# Side chains at the interface of a minibinder and carboxy-S-adenosyl-L-methionine synthase

The target is bacterial carboxy-S-adenosyl-L-methionine synthase.

Target sequence: MQEIINSDKVFREKLENLPDFEFNTKVAGVFDDMVSRSVPFYDELQRMTSELAGNYAQFGTNVYDLGCSTGTTMLLMDKTIQDGIKFIGIDDSEEMIIKCKEKLDNFKLNRDIELQMADFTKKVPVENASVVAMVLVLQFIRPIHRLDIVRKIYNGMVKNGVFIFIEKILAEQKSFNREYIDYYYDFKRRNNYSELEISQKREALENVLIPYKTSENITMLQDAGFKEVEVFFRWYNFTGIIAKKL

Starting minibinder: MTADQLLKKQFSTRHYEAMSAVIENNMDYYGGLVQRVDDAEDGSDEQRELFRELSPMLLGEIS

Predicted starting complex, target first:
């Protein structure tokens, strides 16, 4: 009797933690929508990333999504990668990992998926990896950390594994860089970014996002040990790069 | 929670730090809405709705 009354209140309190659950789900949905509107050819980039991952994933190894956010890349890679290969998603926010788990659970995948928390400036826990995907992550990380992160990725990969790297970039020639940025803002406007037009100040991001040139990213990958590096996608100030460990 | 705390909780560190910098560099645009989030009762439907207005604007800036 007393247990029934108290467990009703405790049960209601546990269910009321679900308001944070719904709030997190809505924030995740907004995140996914804004990313898809702000990245040129985002769906095609994700499709190509999944296609390449499927070609190079090796049985008995891990497939990593570094900076997995809400888990979109893993959902798409699940469609192309054979059974018997474990997925590991990593992000450094507990709430982002919760959002990722909720989204992945809704799809009821028959995949061994592990979600981990890590700050890549402190550790990069990649091991036995045939595929490592990193989609729009390094551009937010200070340049001083980037080579070390990529070296740790390389060291954790198996022979013939691939690192698939989507990143915002600077033009090789300074004179074209402003033009590429202008075209990028035109792209944003075409995709109904009008609610953000008032606050779009380019200088607000100049010290916040620090993209490399494509050549600098390629050099970084080669310095980390990758021998075969290829640009598979380019749109003005965005690239997709695949790097193979021999 | 304040807007800053909600952003820090809800997003990856890399995104939160970028969003925080955007706010700091654009207080004329964001200061009012940030203050409204901060002034709303913690955990209220009002605060959550104001945050859902703020967060997509910031995501668009850092994208």
């Amino acid at each position: 009797m007393q247990e029934i009354i108290n467990s009703d209140k405790v049960f209601r309190e546990k269910l009321e933690n679900l308001p944070d659950f719904e709030f997190n789900t809505k924030v995740a949905g907004v995140f996914d929508d804004m990313v898809s509107r702000s990245v040129p050819f985002y769906d095609e980039l994700q499709r190509m990333t999944s296609e390449l991952a499927g070609n190079y994933a090796q049985f008995g190894t891990n497939v990593y999504d570094l900076g997995c956010s809400t888990g979109t890349t893993m959902l798409l890679m699940d469609k192309t990668i054979q059974d018997g290969i474990k997925f590991i998603g990593i992000d450094d926010s507990e709430e982002m990992i919760i959002k990722c788990k909720e989204k992945l659970d809704n799809f009821k995948l028959n995949r061994d998926i592990e979600l981990q928390m890590a700050d890549f400036t402190k550790k990069v826990p990649v091991e036995n990896a045939s595929v490592v995907a990193m989609v729009l992550v390094l551009q937010f990380i200070r340049p001083i950390h980037r080579l070390d992160i990529v070296r740790k990725i390389y060291n954790g990969m198996v022979k013939n594994g691939v690192f698939i790297f989507i990143e915002k970039i600077l033009a090789e020639q300074k004179s074209f860089n402003r033009e590429y940025i202008d075209y990028y803002y035109d792209f944003k406007r075409r995709n109904n970014y009008s609610e953000l037009e008032i606050s779009q100040k380019r200088e607000a991001l100049e010290n916040v996002l620090i993209p490399y040139k494509t050549s600098e990213n390629i050099t970084m990958l080669q310095d980390a040990g990758f021998k075969e590096v290829e640009v598979f996608f380019r749109w003005y100030n965005f690239t997709g790069i695949i790097a193979k460990k021999l | 929670m304040t807007a800053d705390q909600l952003l820090k909780k809800q997003f990856s560190t890399r995104h939160y730090e970028a969003m925080s910098a955007v706010i700091e560099n654009n207080m004329d645009y964001y200061g009012g809405l940030v203050q409204r989030v901060d002034d709303a009762e913690d955990g209220s439907d009002e605060q959550r709705e104001l945050f859902r207005e703020l967060s997509p604007m910031l995501l668009g800036e850092i994208s």

Every structure and every effect on binding described here comes from computation, not from experiment.

## Contacts along the binder's helices

Ala18→Thr is predicted to be unfavorable for binding relative to the starting design, our first baseline. Ala18, in binder helix 2, rests against target Phe140. Threonine adds a branch and a hydroxyl, which may fit poorly so close to an aromatic ring. The mutant has no reliable modelled pose in which to check this.

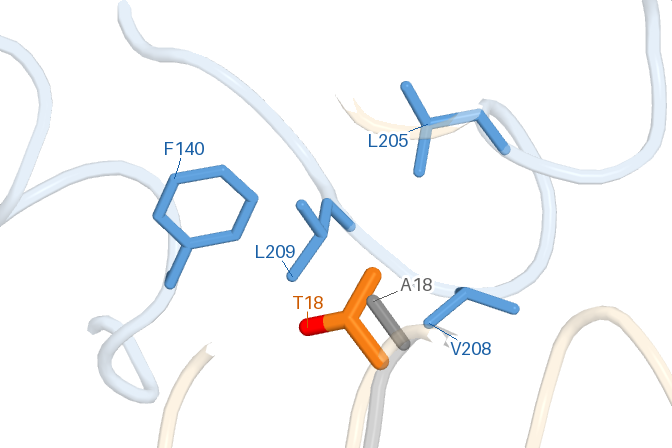
Ala18→Thr, with the old side chain in gray, the new one in orange, and target Phe140, Leu205, Val208 and Leu209 in blue. Throughout, dashed lines are the polar contacts of just the one model drawn; the text counts only contacts that most of the models share.

Against the target, the Glu61→Val mutant is predicted to perform far worse than the baseline. Glu61, in binder helix 4, lies against target Ser199, while the valine mutant cannot be placed with confidence. Valine is nonpolar and a poorer helix former, but the old contact alone does not explain so large a loss.

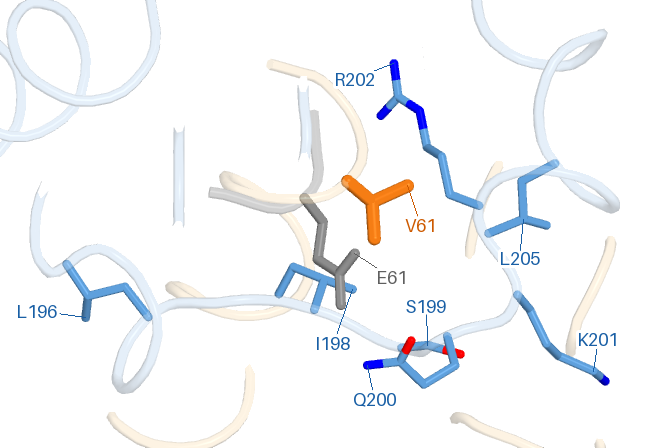
Glu61→Val near target Leu196, Ser199, Gln200 and Lys201.

I'd call Asn25→Met a heavy loser for predicted binding. Asn25, in binder helix 2, touches target Ala204 and hydrogen-bonds to its backbone. The mutant's placement is uncertain, but methionine is longer and has no side-chain amide, so crowding or loss of that bond is a plausible cause.

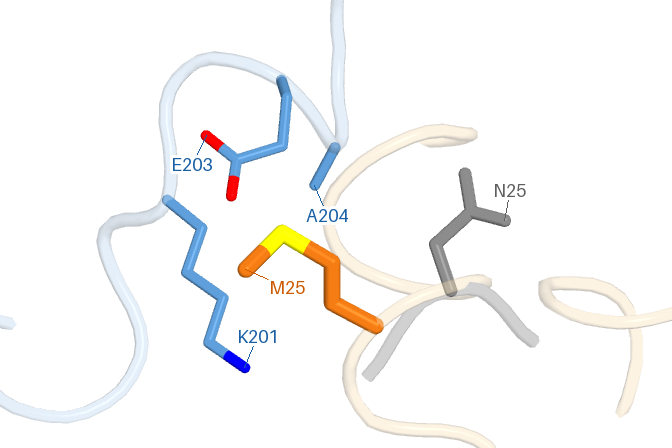
Asn25→Met laid onto the baseline pose, with target Lys201, Glu203 and Ala204.

Against the baseline, Gln10→Tyr loses on computed affinity. Gln10, in binder helix 1, meets target Phe23, hydrogen-bonds to Asn24 and Lys99, and also engages Lys99 through its backbone. No trustworthy pose emerges for the mutant. A rigid phenol probably cannot reproduce the bonding geometry of a flexible amide.

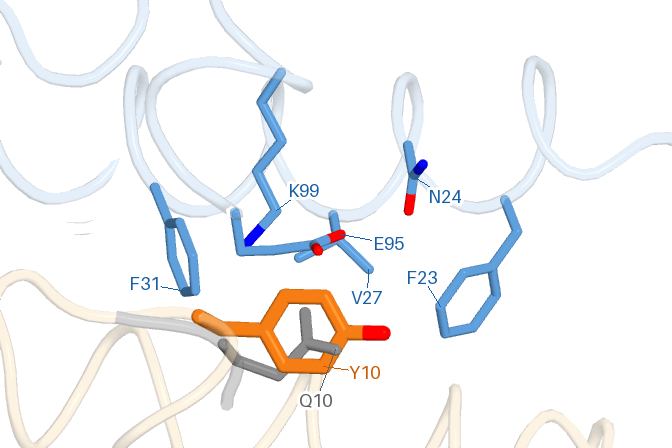
Gln10→Tyr among target Phe23, Asn24, Val27 and Lys99.

## The loop after helix 1, and helix 3

With Phe11→Ile, predicted affinity drops sharply. Phe11, in the binder loop between helices 1 and 2, lays its ring against target Val27 and Phe31 while its backbone hydrogen-bonds to Ser93. Isoleucine is also hydrophobic, yet gives no well-defined complex, which suggests that shape and reach matter here.

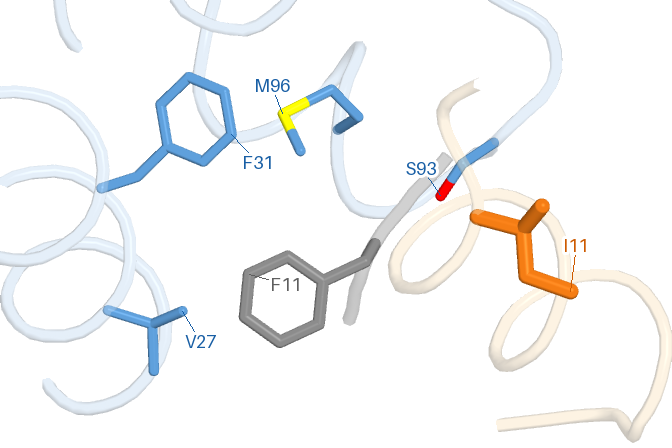
Phe11→Ile superimposed on the baseline pose, with target Val27, Phe31, Ser93 and Met96.

Once Phe11→Thr is made, the binder is expected to grip the target far more loosely than the baseline does. Again the binding mode is unresolved. Small and partly polar, threonine seems ill equipped to replace a ring against target Val27 and Phe31.

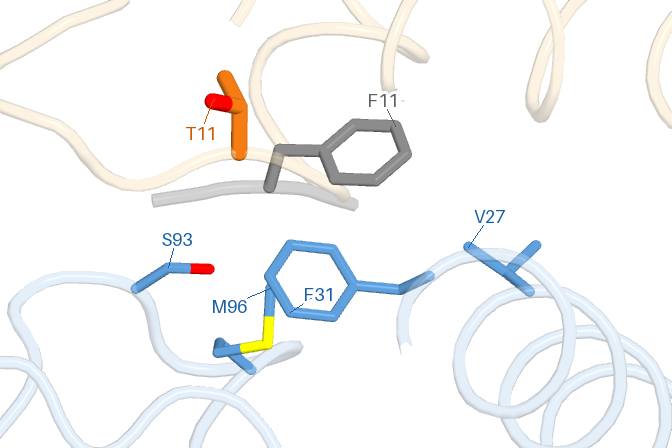
Phe11→Thr laid onto the baseline pose, beside target Val27, Phe31, Ser93 and Met96.

For Tyr29→Trp, the predicted effect on binding is unfavorable. Tyr29, in binder helix 3, leans on target Lys201. Tryptophan stays aromatic but is bulkier and lacks the hydroxyl. Without a dependable pose for the mutant, the cause remains open.

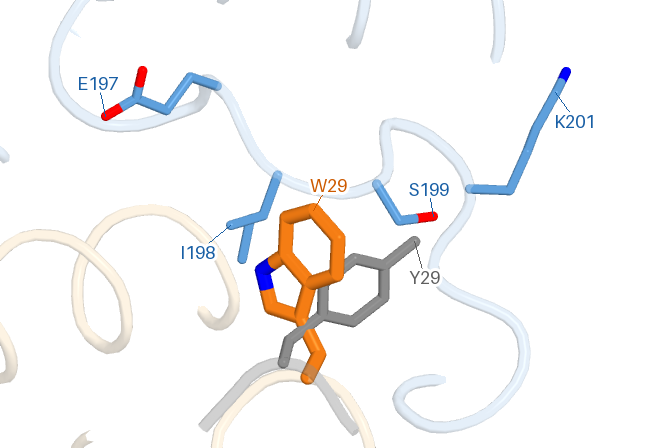
Tyr29→Trp near target Glu197, Ile198, Ser199 and Lys201.

## The binder's C-terminus

Against the target, the Ser63→Tyr mutant is predicted to perform far better than the baseline. The binder's terminal serine hydrogen-bonds to target Ser38. Tyrosine trades that bond for packing against target Val35, Ser38, Leu136 and Phe140, and keeps the backbone hydrogen bonds to Lys168 and Tyr184. Filling this largely hydrophobic pocket probably explains the gain, which comes even though binder Gln10 loses touch with target Phe23. This mutant becomes the baseline.

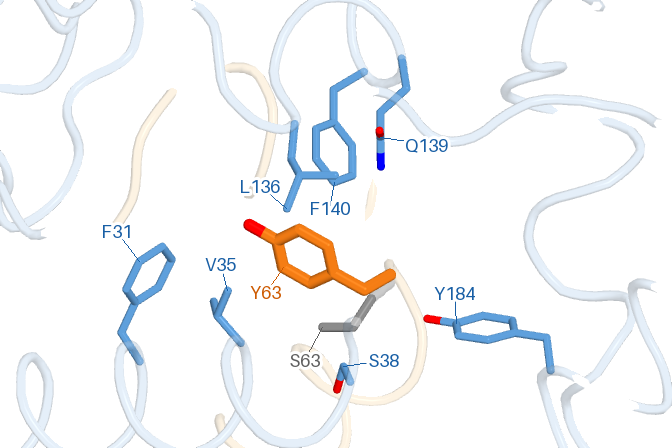
Ser63→Tyr among target Val35, Ser38, Leu136, Phe140 and Tyr184.

I'd call Ile62→Val a loser for modelled binding. At this position in binder helix 4, either residue touches target Phe140, so the contacts do not distinguish them. Valine is one carbon smaller and may cover less of the ring. Ile62 stays.

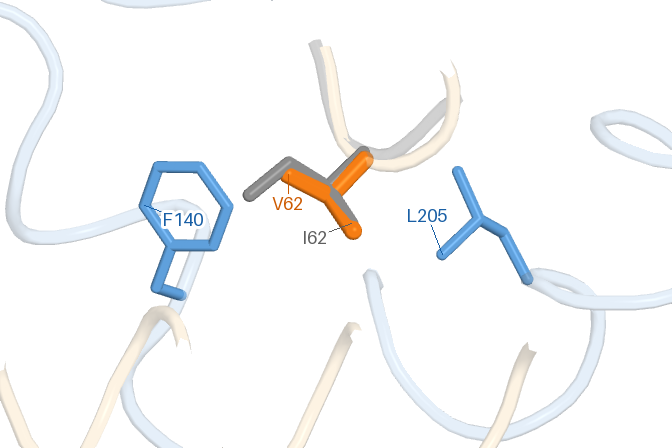
Ile62→Val beside target Phe140 and Leu205.

## The junction of helices 1 and 2

Against the baseline, Gln10→Asp loses heavily on predicted affinity. Aspartate keeps the backbone hydrogen bond to target Lys99, but gives up the side-chain bonds to Asn24 and Lys99 and the baseline's contact with Val27. Binder Arg48 also loses its salt bridge to target Asp20 and its hydrogen bond to the backbone of target Pro19. Together with the tyrosine mutant, this suggests a need for glutamine's length and amide, which a negative charge near lysine does not replace.

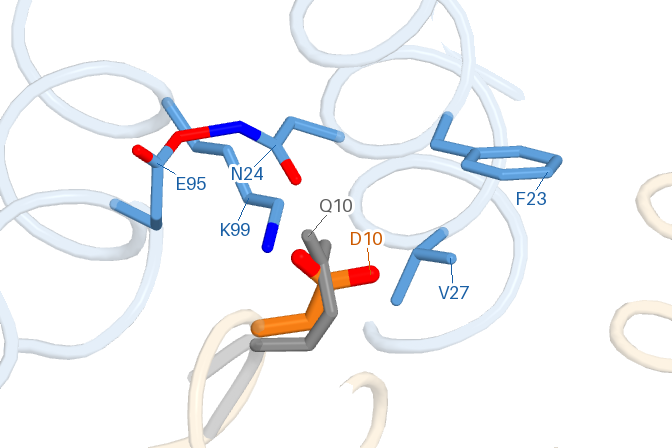
Gln10→Asp with target Phe23, Asn24, Val27, Glu95 and Lys99.

With Phe11→Lys, computed affinity falls steeply. The ring that covers target Val27 and Phe31 is gone, and no convincing complex is found. Lysine has reach, but like isoleucine and threonine it lacks a flat face, and burying its charge would probably be costly.

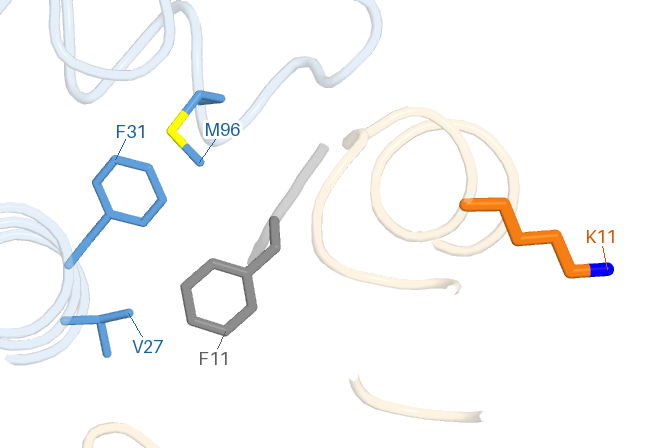
Phe11→Lys overlaid on the baseline pose, with target Val27, Phe31 and Met96.

Once Arg14→Leu is made, the binder is expected to hold the target far more loosely than the baseline does. Arg14, in binder helix 2, forms a salt bridge with target Asp91, hydrogen-bonds to Ser69 and the Gly67 backbone, and lies along Gly67, Val137 and Phe140. Leucine's side chain can supply none of the polar interactions, a likely reason for the loss, although the mutant's pose is uncertain.

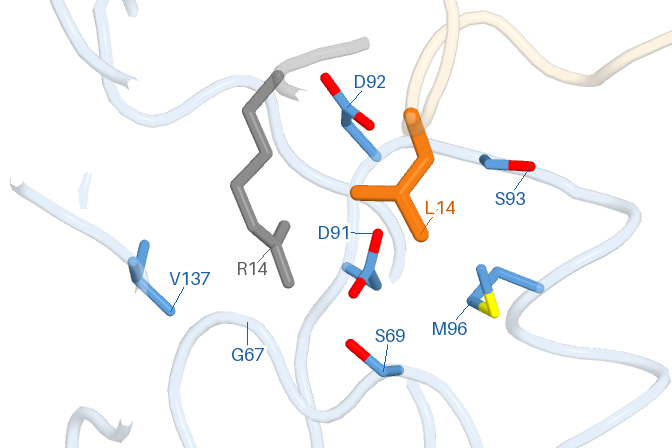
Arg14→Leu laid onto the baseline pose, with target Gly67, Ser69, Asp91 and Val137.

Thr13→Asn is predicted to be favorable for binding. Thr13, in binder helix 2, hydrogen-bonds to target Asp92 through both side chain and backbone. Asparagine keeps the backbone bond and rests against Asp92, while binder Arg14 gains a salt bridge and a backbone hydrogen bond to that aspartate. The benefit may therefore come through the neighbor, outweighing a lost contact between binder Lys9 and target Glu95. Asn13 joins Tyr63 in the baseline.

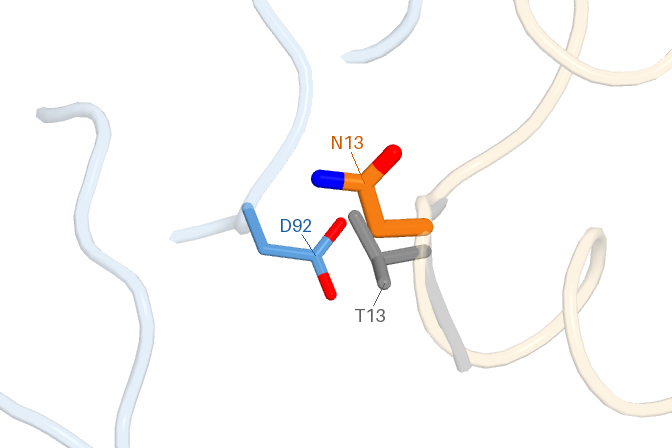
Thr13→Asn beside target Asp92.

## Helix 4 and its tail

Against the target, the Tyr63→Phe mutant is predicted to outperform the baseline. The binder's ring still touches target Val35, Leu136 and Phe140, but now meets Phe31 instead of Ser38. The backbone hydrogen bonds persist, and binder Met57 picks up a contact with target Leu196. The mostly nonpolar pocket appears to prefer a ring without a hydroxyl. Phe63 is carried forward.

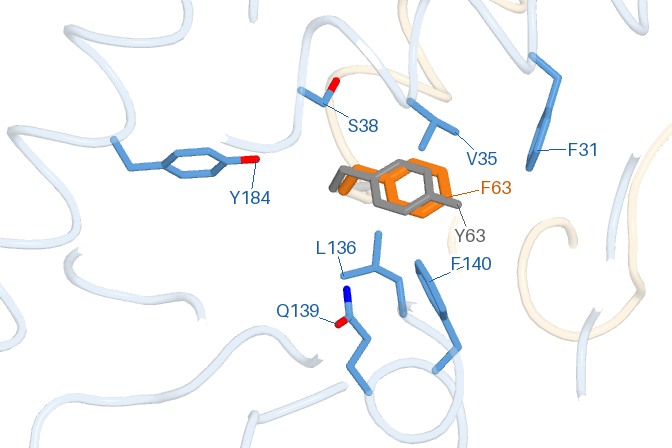
Tyr63→Phe among target Phe31, Val35, Ser38, Leu136 and Phe140.

I'd call Arg52→Leu a winner for predicted binding. Arg52, in binder helix 4, sits against target Phe23 and Lys26, bringing positive charge near a lysine. Leucine keeps those contacts and adds target Val27, though binder Met57 loses touch with target Leu196. Better hydrophobic packing and relief of charge repulsion could both contribute. Leu52 enters the baseline.

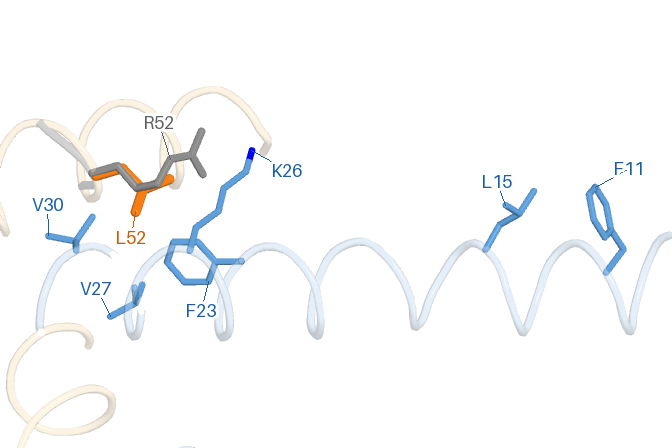
Arg52→Leu near target Phe23, Lys26, Val27 and Val30.

## Around target Asp92 and Phe31

Against the baseline, Asn13→Gln roughly ties on computed affinity. Glutamine keeps the backbone hydrogen bond to target Asp92 and packs against it, as asparagine in the current baseline no longer does. Binder Met57 regains target Leu196, and binder Glu61 hydrogen-bonds to target Ser199. These added contacts bring no clear benefit, and Asn13 stays.

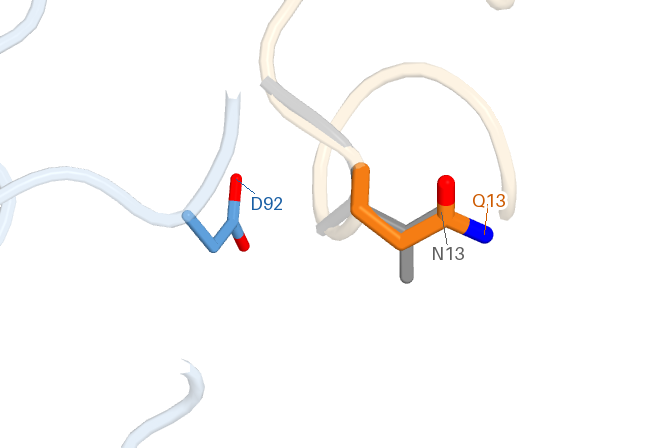
Asn13→Gln beside target Asp92.

With Phe11→Trp, predicted affinity declines. Tryptophan preserves the binder loop's contacts with target Val27 and Phe31 and also reaches Met96, so the contacts alone do not explain the loss. The penalty is milder than for isoleucine, threonine or lysine, suggesting that the site prefers an aromatic ring of phenylalanine's size. Phe11 is retained.

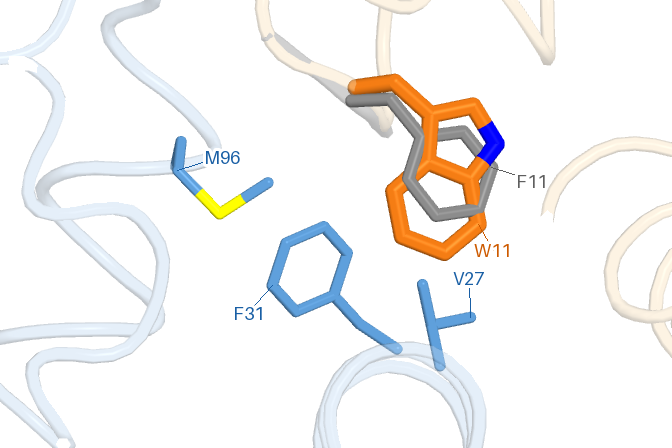
Phe11→Trp with target Val27, Phe31 and Met96.

## The interface as a whole

The best design carries Thr13→Asn/Arg52→Leu/Ser63→Phe. Its interface is modelled with confidence, and it is predicted to bind far better than the starting design.

Best design: MTADQLLKKQFSNRHYEAMSAVIENNMDYYGGLVQRVDDAEDGSDEQRELFLELSPMLLGEIF

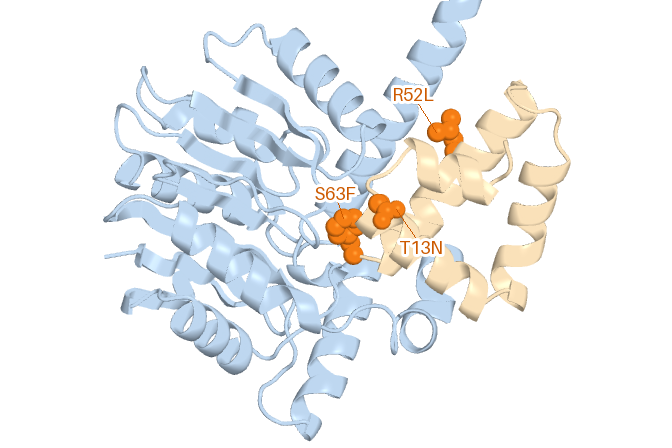
The whole complex, with the target in pale blue, the binder in pale orange, and the side chains from Thr13→Asn/Arg52→Leu/Ser63→Phe as orange spheres.

The predictions favor a binder that covers the target's nonpolar surface with closely fitted side chains. Phenylalanine is preferred at binder position 63, among target Phe31, Val35, Leu136 and Phe140, and at position 11, against target Val27 and Phe31. Leucine suits position 52 beside target Phe23 and Lys26, while binder Ala18 and Ile62 suit target Phe140.

They also favor specific polar partners: binder Arg14 for target Asp91 and Asp92, binder Gln10 for target Asn24 and Lys99, and asparagine or glutamine at binder position 13. Binder Asn25, Tyr29 and Glu61 show no contacts in the best design's model, yet each fares better than the replacement tried earlier.

The predictions argue against changing the ring at position 11, losing the charged group at 14 or the amide at 10, enlarging 18, trimming 62, leaving a small polar residue at 63, and placing positive charge beside target Lys26.